# Varying a nanobody against a DUF3908 family protein

The target is a DUF3908 family protein from Bacillales.

Target sequence: MEITYSEFLEGMKRLGFYNSDIEDQYYSLNDIVDESKILHFYPKNYLFKDKPFNEAQIFLFEKEKIRIISFLEGGYVSIINRTLNTVLRVELLHKNRGSSSLTLYFDDGDTYFLDSKLDSVSHNFKLQEVILAIYKYL

Starting nanobody, numbered sequentially along the chain: QLQLVESGGGLVQAGGSMRLSCAASGFISDYNVGWHRQAPGKQRELVAKISGDDPFYDDSVKGRFTISRDNTKNTVYLQMNSLKVEDTAVYYCAARDRERKDRKIYWGQGTQVTVSS

The two are predicted to dock like this:
Amino acid sequence: MEITYSEFLEGMKRLGFYNSDIEDQYYSLNDIVDESKILHFYPKNYLFKDKPFNEAQIFLFEKEKIRIISFLEGGYVSIINRTLNTVLRVELLHKNRGSSSLTLYFDDGDTYFLDSKLDSVSHNFKLQEVILAIYKYL
Amino acid sequence: QLQLVESGGGLVQAGGSMRLSCAASGFISDYNVGWHRQAPGKQRELVAKISGDDPFYDDSVKGRFTISRDNTKNTVYLQMNSLKVEDTAVYYCAARDRERKDRKIYWGQGTQVTVSS
């Protein structure tokens, strides 16, 4: 399975037949997100068999900003835009043929943590590729 | 209580076409309607759905199947073209209330589609 925003949206459309909150959230993303501007896509709490969709969080890396999107009860989406120039520090922990983690430190004290092993059951190497691409982009 | 009745299944040669119908006892426009299928020994899977006028198709049927709705007849159709042996399954119509007044999914009894080589 490819780990892309397009595949994530297809999953939302499938789930939306059974859950109207997810259906509403799918249409909200279509209103707000321009897929052609996405340079990198990273999902958290999504690549798990037993985690509910409302725990999912996605990172969209665009030319000038990072969008951090959460899927809330009641069919709401939360979108936090972080301008790239507010990233004070980026920390990569990388082991070839192992795993990678990336920590983003923002100027307001917020941090975000991407970890190829902890963020999936079986997609460690694919997420590692994405983490490295994000690191090189930042 | 919404009741759904499927029809149109049967035996068809590979490469052939078939149209399934799902007739509803109420206003079908109030519902998101999906076609599911279940092959022997497999789990039931969503094949196509229509939300308002917005269709969705599973990758396995894109370009071959078309879902449509006729609100005046309270009927949803699945046009299946270029059928393959792998499409053999029991096809079920399902509906879920668009307004979330009734979160229940209503299922039809299913109609058998058999594609022979």

All structures and outcomes here are computed predictions, and none has been measured in an experiment.

## Candidate 1: Lys49Gly

Lys49Gly, in the binder's CDR2, weakens predicted binding. Lys49 hydrogen-bonds to the backbone of the target's Lys13 and rests against its Phe17. Glycine has no side chain for either job, which may be why no convincing complex forms. The starting design remains the incumbent, the best so far and the base for further mutations.

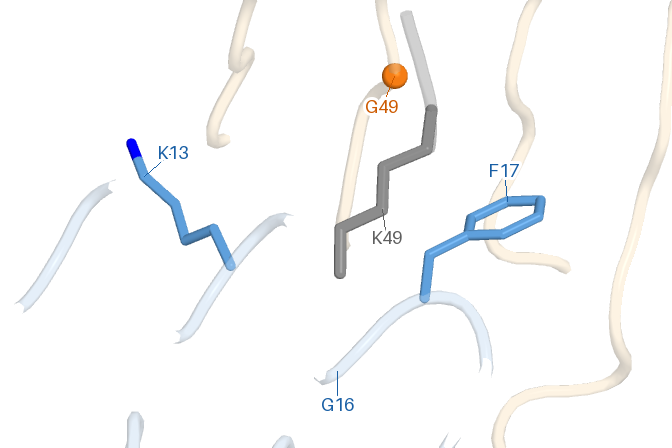
Lys49Gly near target Lys13, Gly16 and Phe17, with the old residue gray, the new one orange and the target blue. Only one of the repeated predictions is pictured each time, with dashes for its possible hydrogen bonds; some don't hold up in repeat predictions, and the text doesn't count them.

## Candidate 2: Ala95Pro

The Ala95Pro variant is expected to bind far less avidly than the incumbent. Ala95, in CDR3, only grazes the target's Phe17, yet the variant has no reliable placement. Proline restricts the backbone and removes its amide hydrogen, so it may distort the base of the loop.

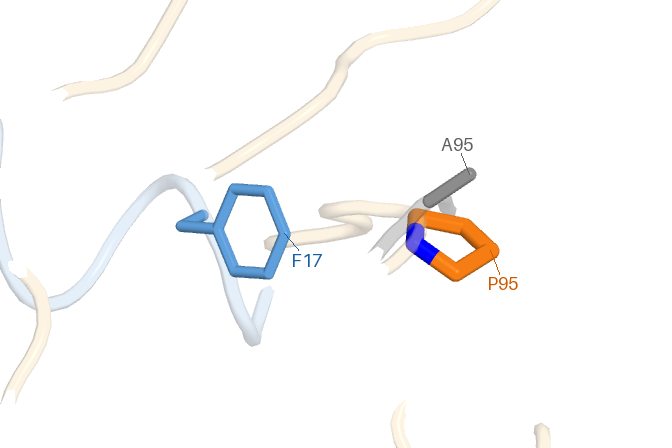
Ala95Pro, overlaid on the incumbent's pose, beside target Phe17.

## Candidate 3: Phe56Asp, Arg96Trp, Arg100Asn

With Phe56Asp, Arg96Trp and Arg100Asn together, predicted binding drops sharply. Phe56, in CDR2, lies against target Lys13 and Arg14. In CDR3, Arg96 hydrogen-bonds to the target backbone at Gly16 and Phe17 and forms a salt bridge with Glu23, while Arg100 engages target Ser20 and Asp21. The variant has no clear binding mode, and no single mutation can be blamed.

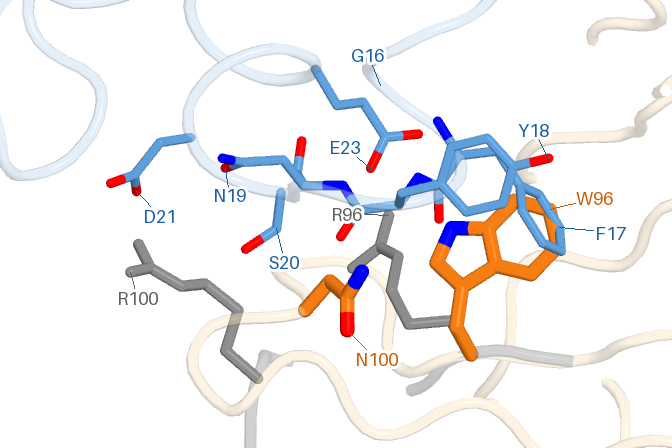
Arg96Trp and Arg100Asn, overlaid on the incumbent's pose, with target Gly16 through Asp21 and Glu23.

## Candidate 4: Gly34Ser

Gly34Ser, in CDR1, greatly weakens modelled binding. Gly34 just brushes the target's Phe17, and with serine the binder's position becomes uncertain. There may be no room here for even a small side chain.

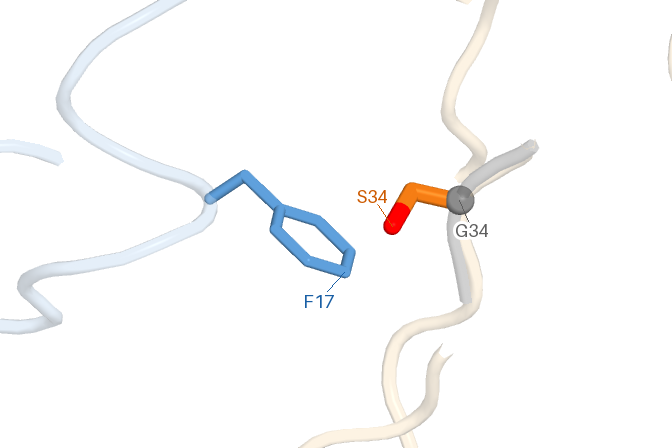
Gly34Ser, overlaid on the incumbent's pose, near target Phe17.

## Candidate 5: Val33Leu

The Val33Leu variant is predicted to bind more avidly, and becomes the incumbent. Both side chains make only glancing contact with target Phe17, so direct contact does not explain the gain. Elsewhere, binder Asn32 now packs against that ring, and the backbone of binder Pro55 hydrogen-bonds to target Lys13. The larger leucine may adjust how CDR1 and its neighbours sit.

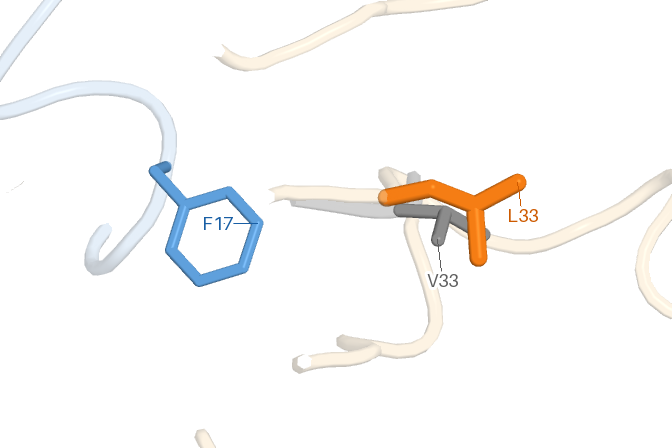
Val33Leu beside target Phe17.

## Candidate 6: Asn32Lys, Ala94Trp, Arg103Gln

With Asn32Lys, Ala94Trp and Arg103Gln, expected binding falls steeply. The binder's Asn32 and Ala94 both touch target Phe17, and Asn32 also hydrogen-bonds to target Glu23. Arg103, in CDR3, only skims the target. No dependable complex emerges. Tryptophan could crowd the space around Phe17, but its effect cannot be separated from the others.

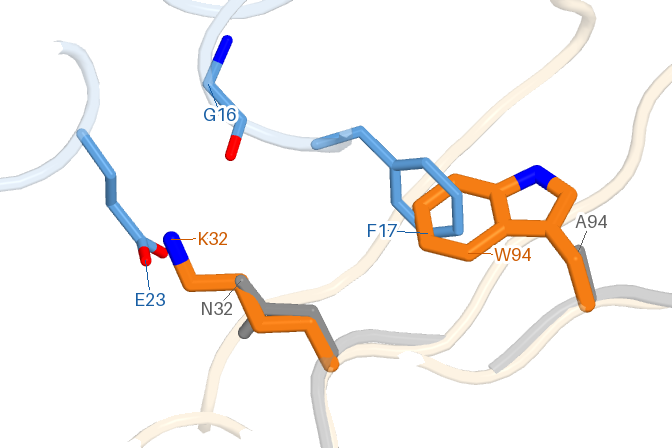
Asn32Lys and Ala94Trp, overlaid on the incumbent's pose, with target Gly16, Phe17 and Glu23.

## Candidate 7: Asn32Val

Asn32Val, in CDR1, strengthens predicted binding and joins Leu33 in the incumbent. Valine gives up the hydrogen bond to target Glu23 but stays against target Phe17. Binder Leu46 also gains contact with that ring, and binder Arg103 with target Asn19. A nonpolar neighbour for Phe17 appears to be worth more than the lost bond.

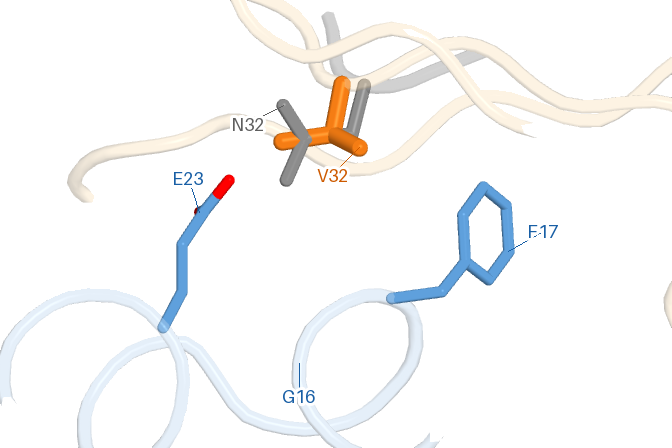
Asn32Val with target Gly16, Phe17 and Glu23.

## Candidate 8: Ile105Ala

The Ile105Ala variant is expected to bind much less avidly than the incumbent. Ile105, in CDR3, leans on the target's Phe17 and Tyr18. Alanine is probably too short to cover these aromatic rings, and the variant cannot be placed with confidence.

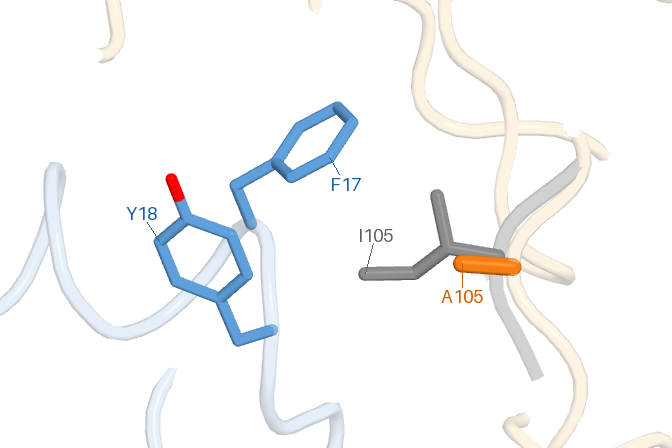
Ile105Ala, overlaid on the incumbent's pose, with target Phe17 and Tyr18.

## Candidate 9: Arg103Asn

With Arg103Asn, computed binding goes down sharply. Arginine rests on target Asn19, whereas asparagine also reaches Tyr18 and hydrogen-bonds to the Ser20 backbone. However, binder Pro55 loses its hydrogen bond to target Lys13, and binder Lys101 its salt bridge to target Asp21. Those losses may outweigh the local gains.

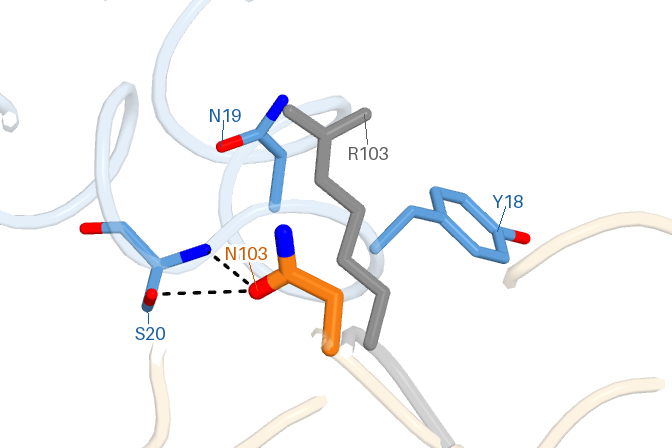
Arg103Asn with target Tyr18, Asn19 and Ser20.

## Candidate 10: Arg96Asn

Arg96Asn, in CDR3, severely weakens predicted binding. Arginine stretches across the target's Phe17, Tyr18 and Ser20, hydrogen-bonds to its backbone and pairs with its Glu23. Asparagine touches only Tyr18, and the binder sits differently on the target. The long, charged side chain seems to help set the orientation.

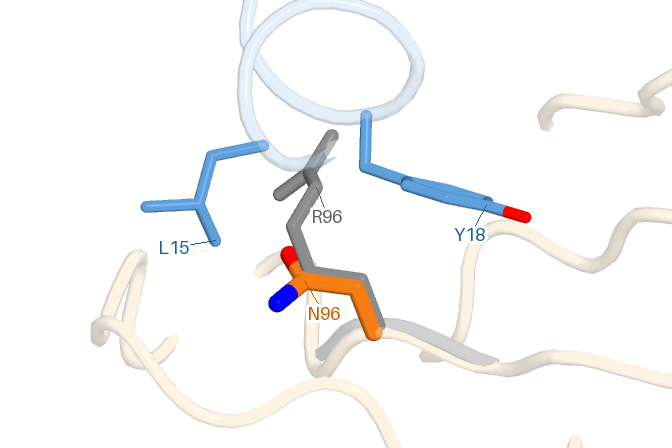
Arg96Asn, with the incumbent overlaid on the new pose, near target Leu15 and Tyr18.

## Candidate 11: Lys49Leu

The Lys49Leu variant is predicted to bind far less avidly than the incumbent. Leucine offers nonpolar bulk for target Phe17 but cannot replace lysine's hydrogen bond to the target's Lys13 backbone, and the complex is poorly defined. Since glycine also fares worse, lysine's reach and charged tip probably matter.

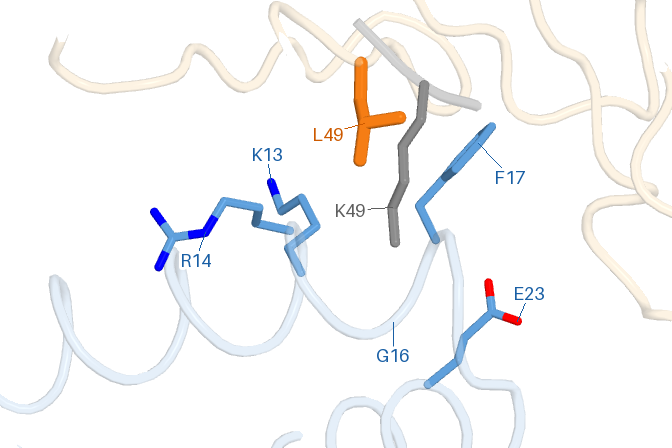
Lys49Leu with target Lys13, Arg14, Gly16, Phe17 and Glu23.

## Candidate 12: Arg98Asp

With Arg98Asp, modelled binding drops steeply. Arg98, in CDR3, only brushes target Ser20 and Glu23, yet the variant finds no reliable fit. Aspartate brings a negative charge toward an acidic patch, making repulsion a plausible cause.

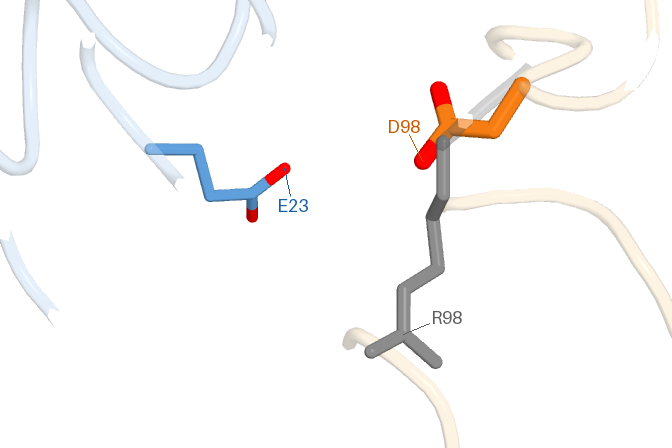
Arg98Asp near target Glu23.

## Candidate 13: Arg98Asn, Lys101Arg, Arg103Asn

Arg98Asn, Lys101Arg and Arg103Asn, all in CDR3, together strengthen predicted binding, and all three enter the incumbent. Asn98 settles against target Ser20 and Glu23 and hydrogen-bonds to Asp24. Arg101 keeps lysine's salt bridges to target Asp21 and Asp24 and adds a hydrogen bond to Ser20. Asn103 touches target Tyr18 and Asn19 and bonds to both the backbone and side chain of Ser20. Meanwhile, target Glu23 switches its salt bridge from binder Arg96 to Lys49.

Arg103Asn alone is strongly unfavorable, so its effect seems to depend on its neighbours.

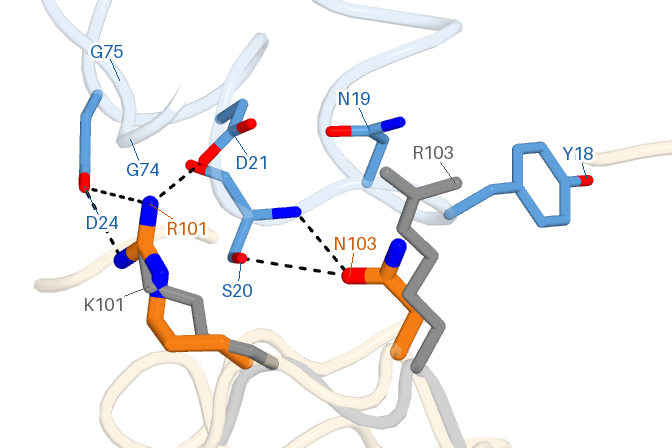
Lys101Arg and Arg103Asn with target Tyr18 through Asp21, Asp24, Gly74 and Gly75.

## Candidate 14: Ser51Asp, Asn98Arg, Asn103Tyr

The variant with Ser51Asp, Asn98Arg and Asn103Tyr is expected to bind much less avidly than the incumbent. Each mutation replaces a small hydrogen-bonding residue: binder Ser51 bonds to target Glu23, Asn98 to target Asp24, and Asn103 to target Ser20. No convincing arrangement remains, and either charge or bulk could be responsible.

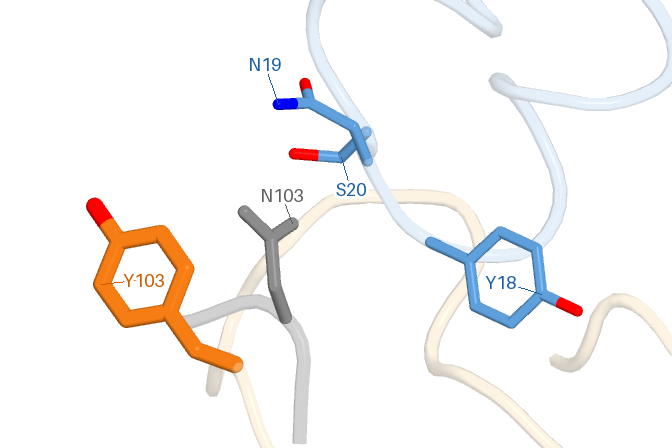
Asn103Tyr, overlaid on the incumbent's pose, with target Tyr18, Asn19 and Ser20.

## Candidate 15: Asn98Arg

With Asn98Arg alone, expected binding falls sharply. Restoring arginine leaves the binder's placement uncertain, so Asn98 matters alongside Arg101 and Asn103. A compact amide apparently fits against target Ser20, Glu23 and Asp24 better than a long side chain, even one of complementary charge.

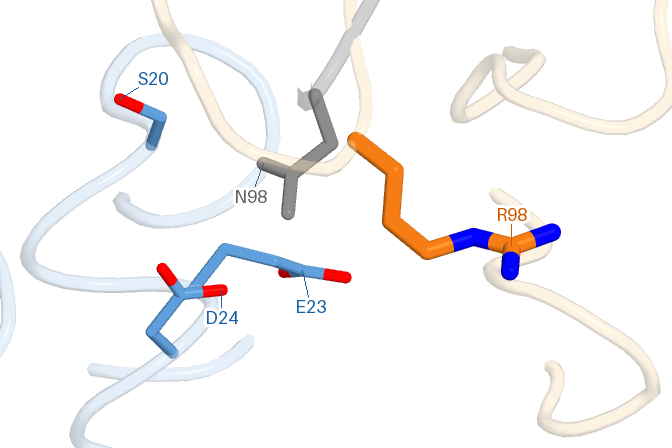
Asn98Arg, overlaid on the incumbent's pose, with target Ser20, Glu23 and Asp24.

## Candidate 16: Ser51Asp

Ser51Asp, in CDR2, greatly weakens predicted binding by itself. Serine hydrogen-bonds to target Glu23 and touches Tyr27. Aspartate replaces a hydrogen-bond donor with a charge that probably repels the glutamate, and no clear binding mode survives.

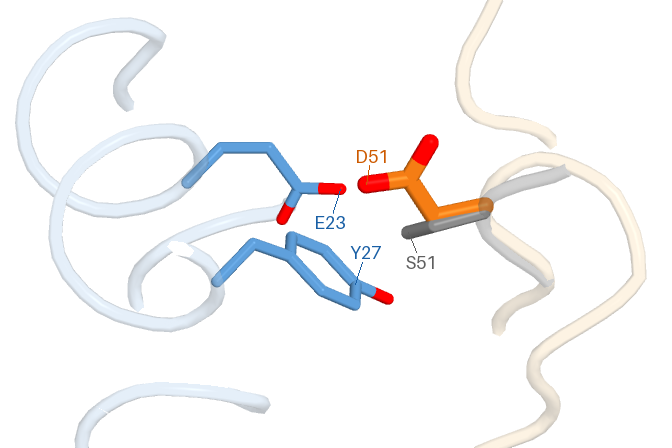
Ser51Asp, overlaid on the incumbent's pose, with target Glu23 and Tyr27.

## Candidate 17: Arg100Gln

The Arg100Gln variant is predicted to bind far less avidly than the incumbent. It yields no dependable complex, although Arg100 no longer touches the target consistently, so contacts do not explain the result. Its positive charge might help near the acidic surface, or it might support the shape of CDR3.

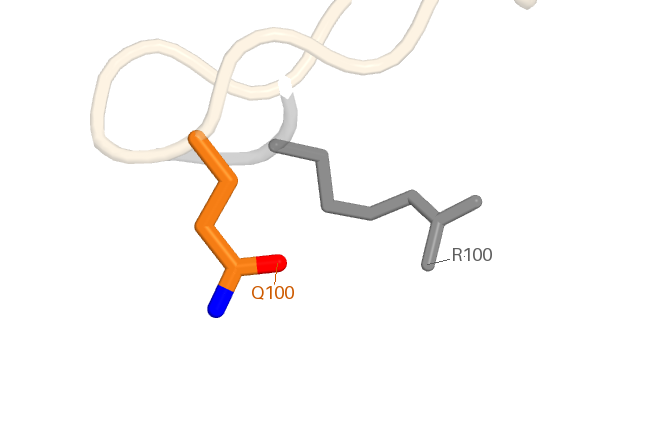
Arg100Gln, with no target residue close enough to draw.

## What this target wants from a binder

Candidate 13 is the best overall, predicted to bind far better than the start. It carries Asn32Val, Val33Leu, Arg98Asn, Lys101Arg and Arg103Asn.

Final sequence: QLQLVESGGGLVQAGGSMRLSCAASGFISDYVLGWHRQAPGKQRELVAKISGDDPFYDDSVKGRFTISRDNTKNTVYLQMNSLKVEDTAVYYCAARDNERRDNKIYWGQGTQVTVSS

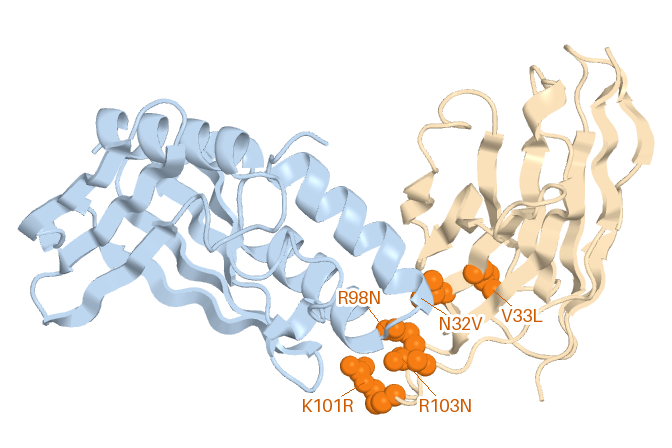
The final complex, with the target pale blue, the binder pale orange and side chains that differ from the start as orange spheres.

The predictions favor close packing around the target's Phe17 and Tyr18, supplied by binder Val32, His36, Leu46, Ala94 and Ile105, with Leu33 nearby. They also favor long, positive side chains at binder positions 49 and 96, where lysine and arginine reach the target's backbone.

Around the target's Ser20, Asp21, Glu23 and Asp24, they prefer hydrogen-bond donors: binder Ser51 and the combination of Asn98, Arg101 and Asn103. Binder Asp54, Phe56, Asp58 and Lys62 meet the target's Glu10, Lys13 and Arg14 through salt bridges and packing, though none is varied alone.

In the binder, the predictions disfavor aspartate at 51 or 98, shorter side chains at 49, 96 or 105, serine at 34, proline at 95 and glutamine at 100. The last three positions hardly touch the target, so sparse contact does not make a residue safe to change.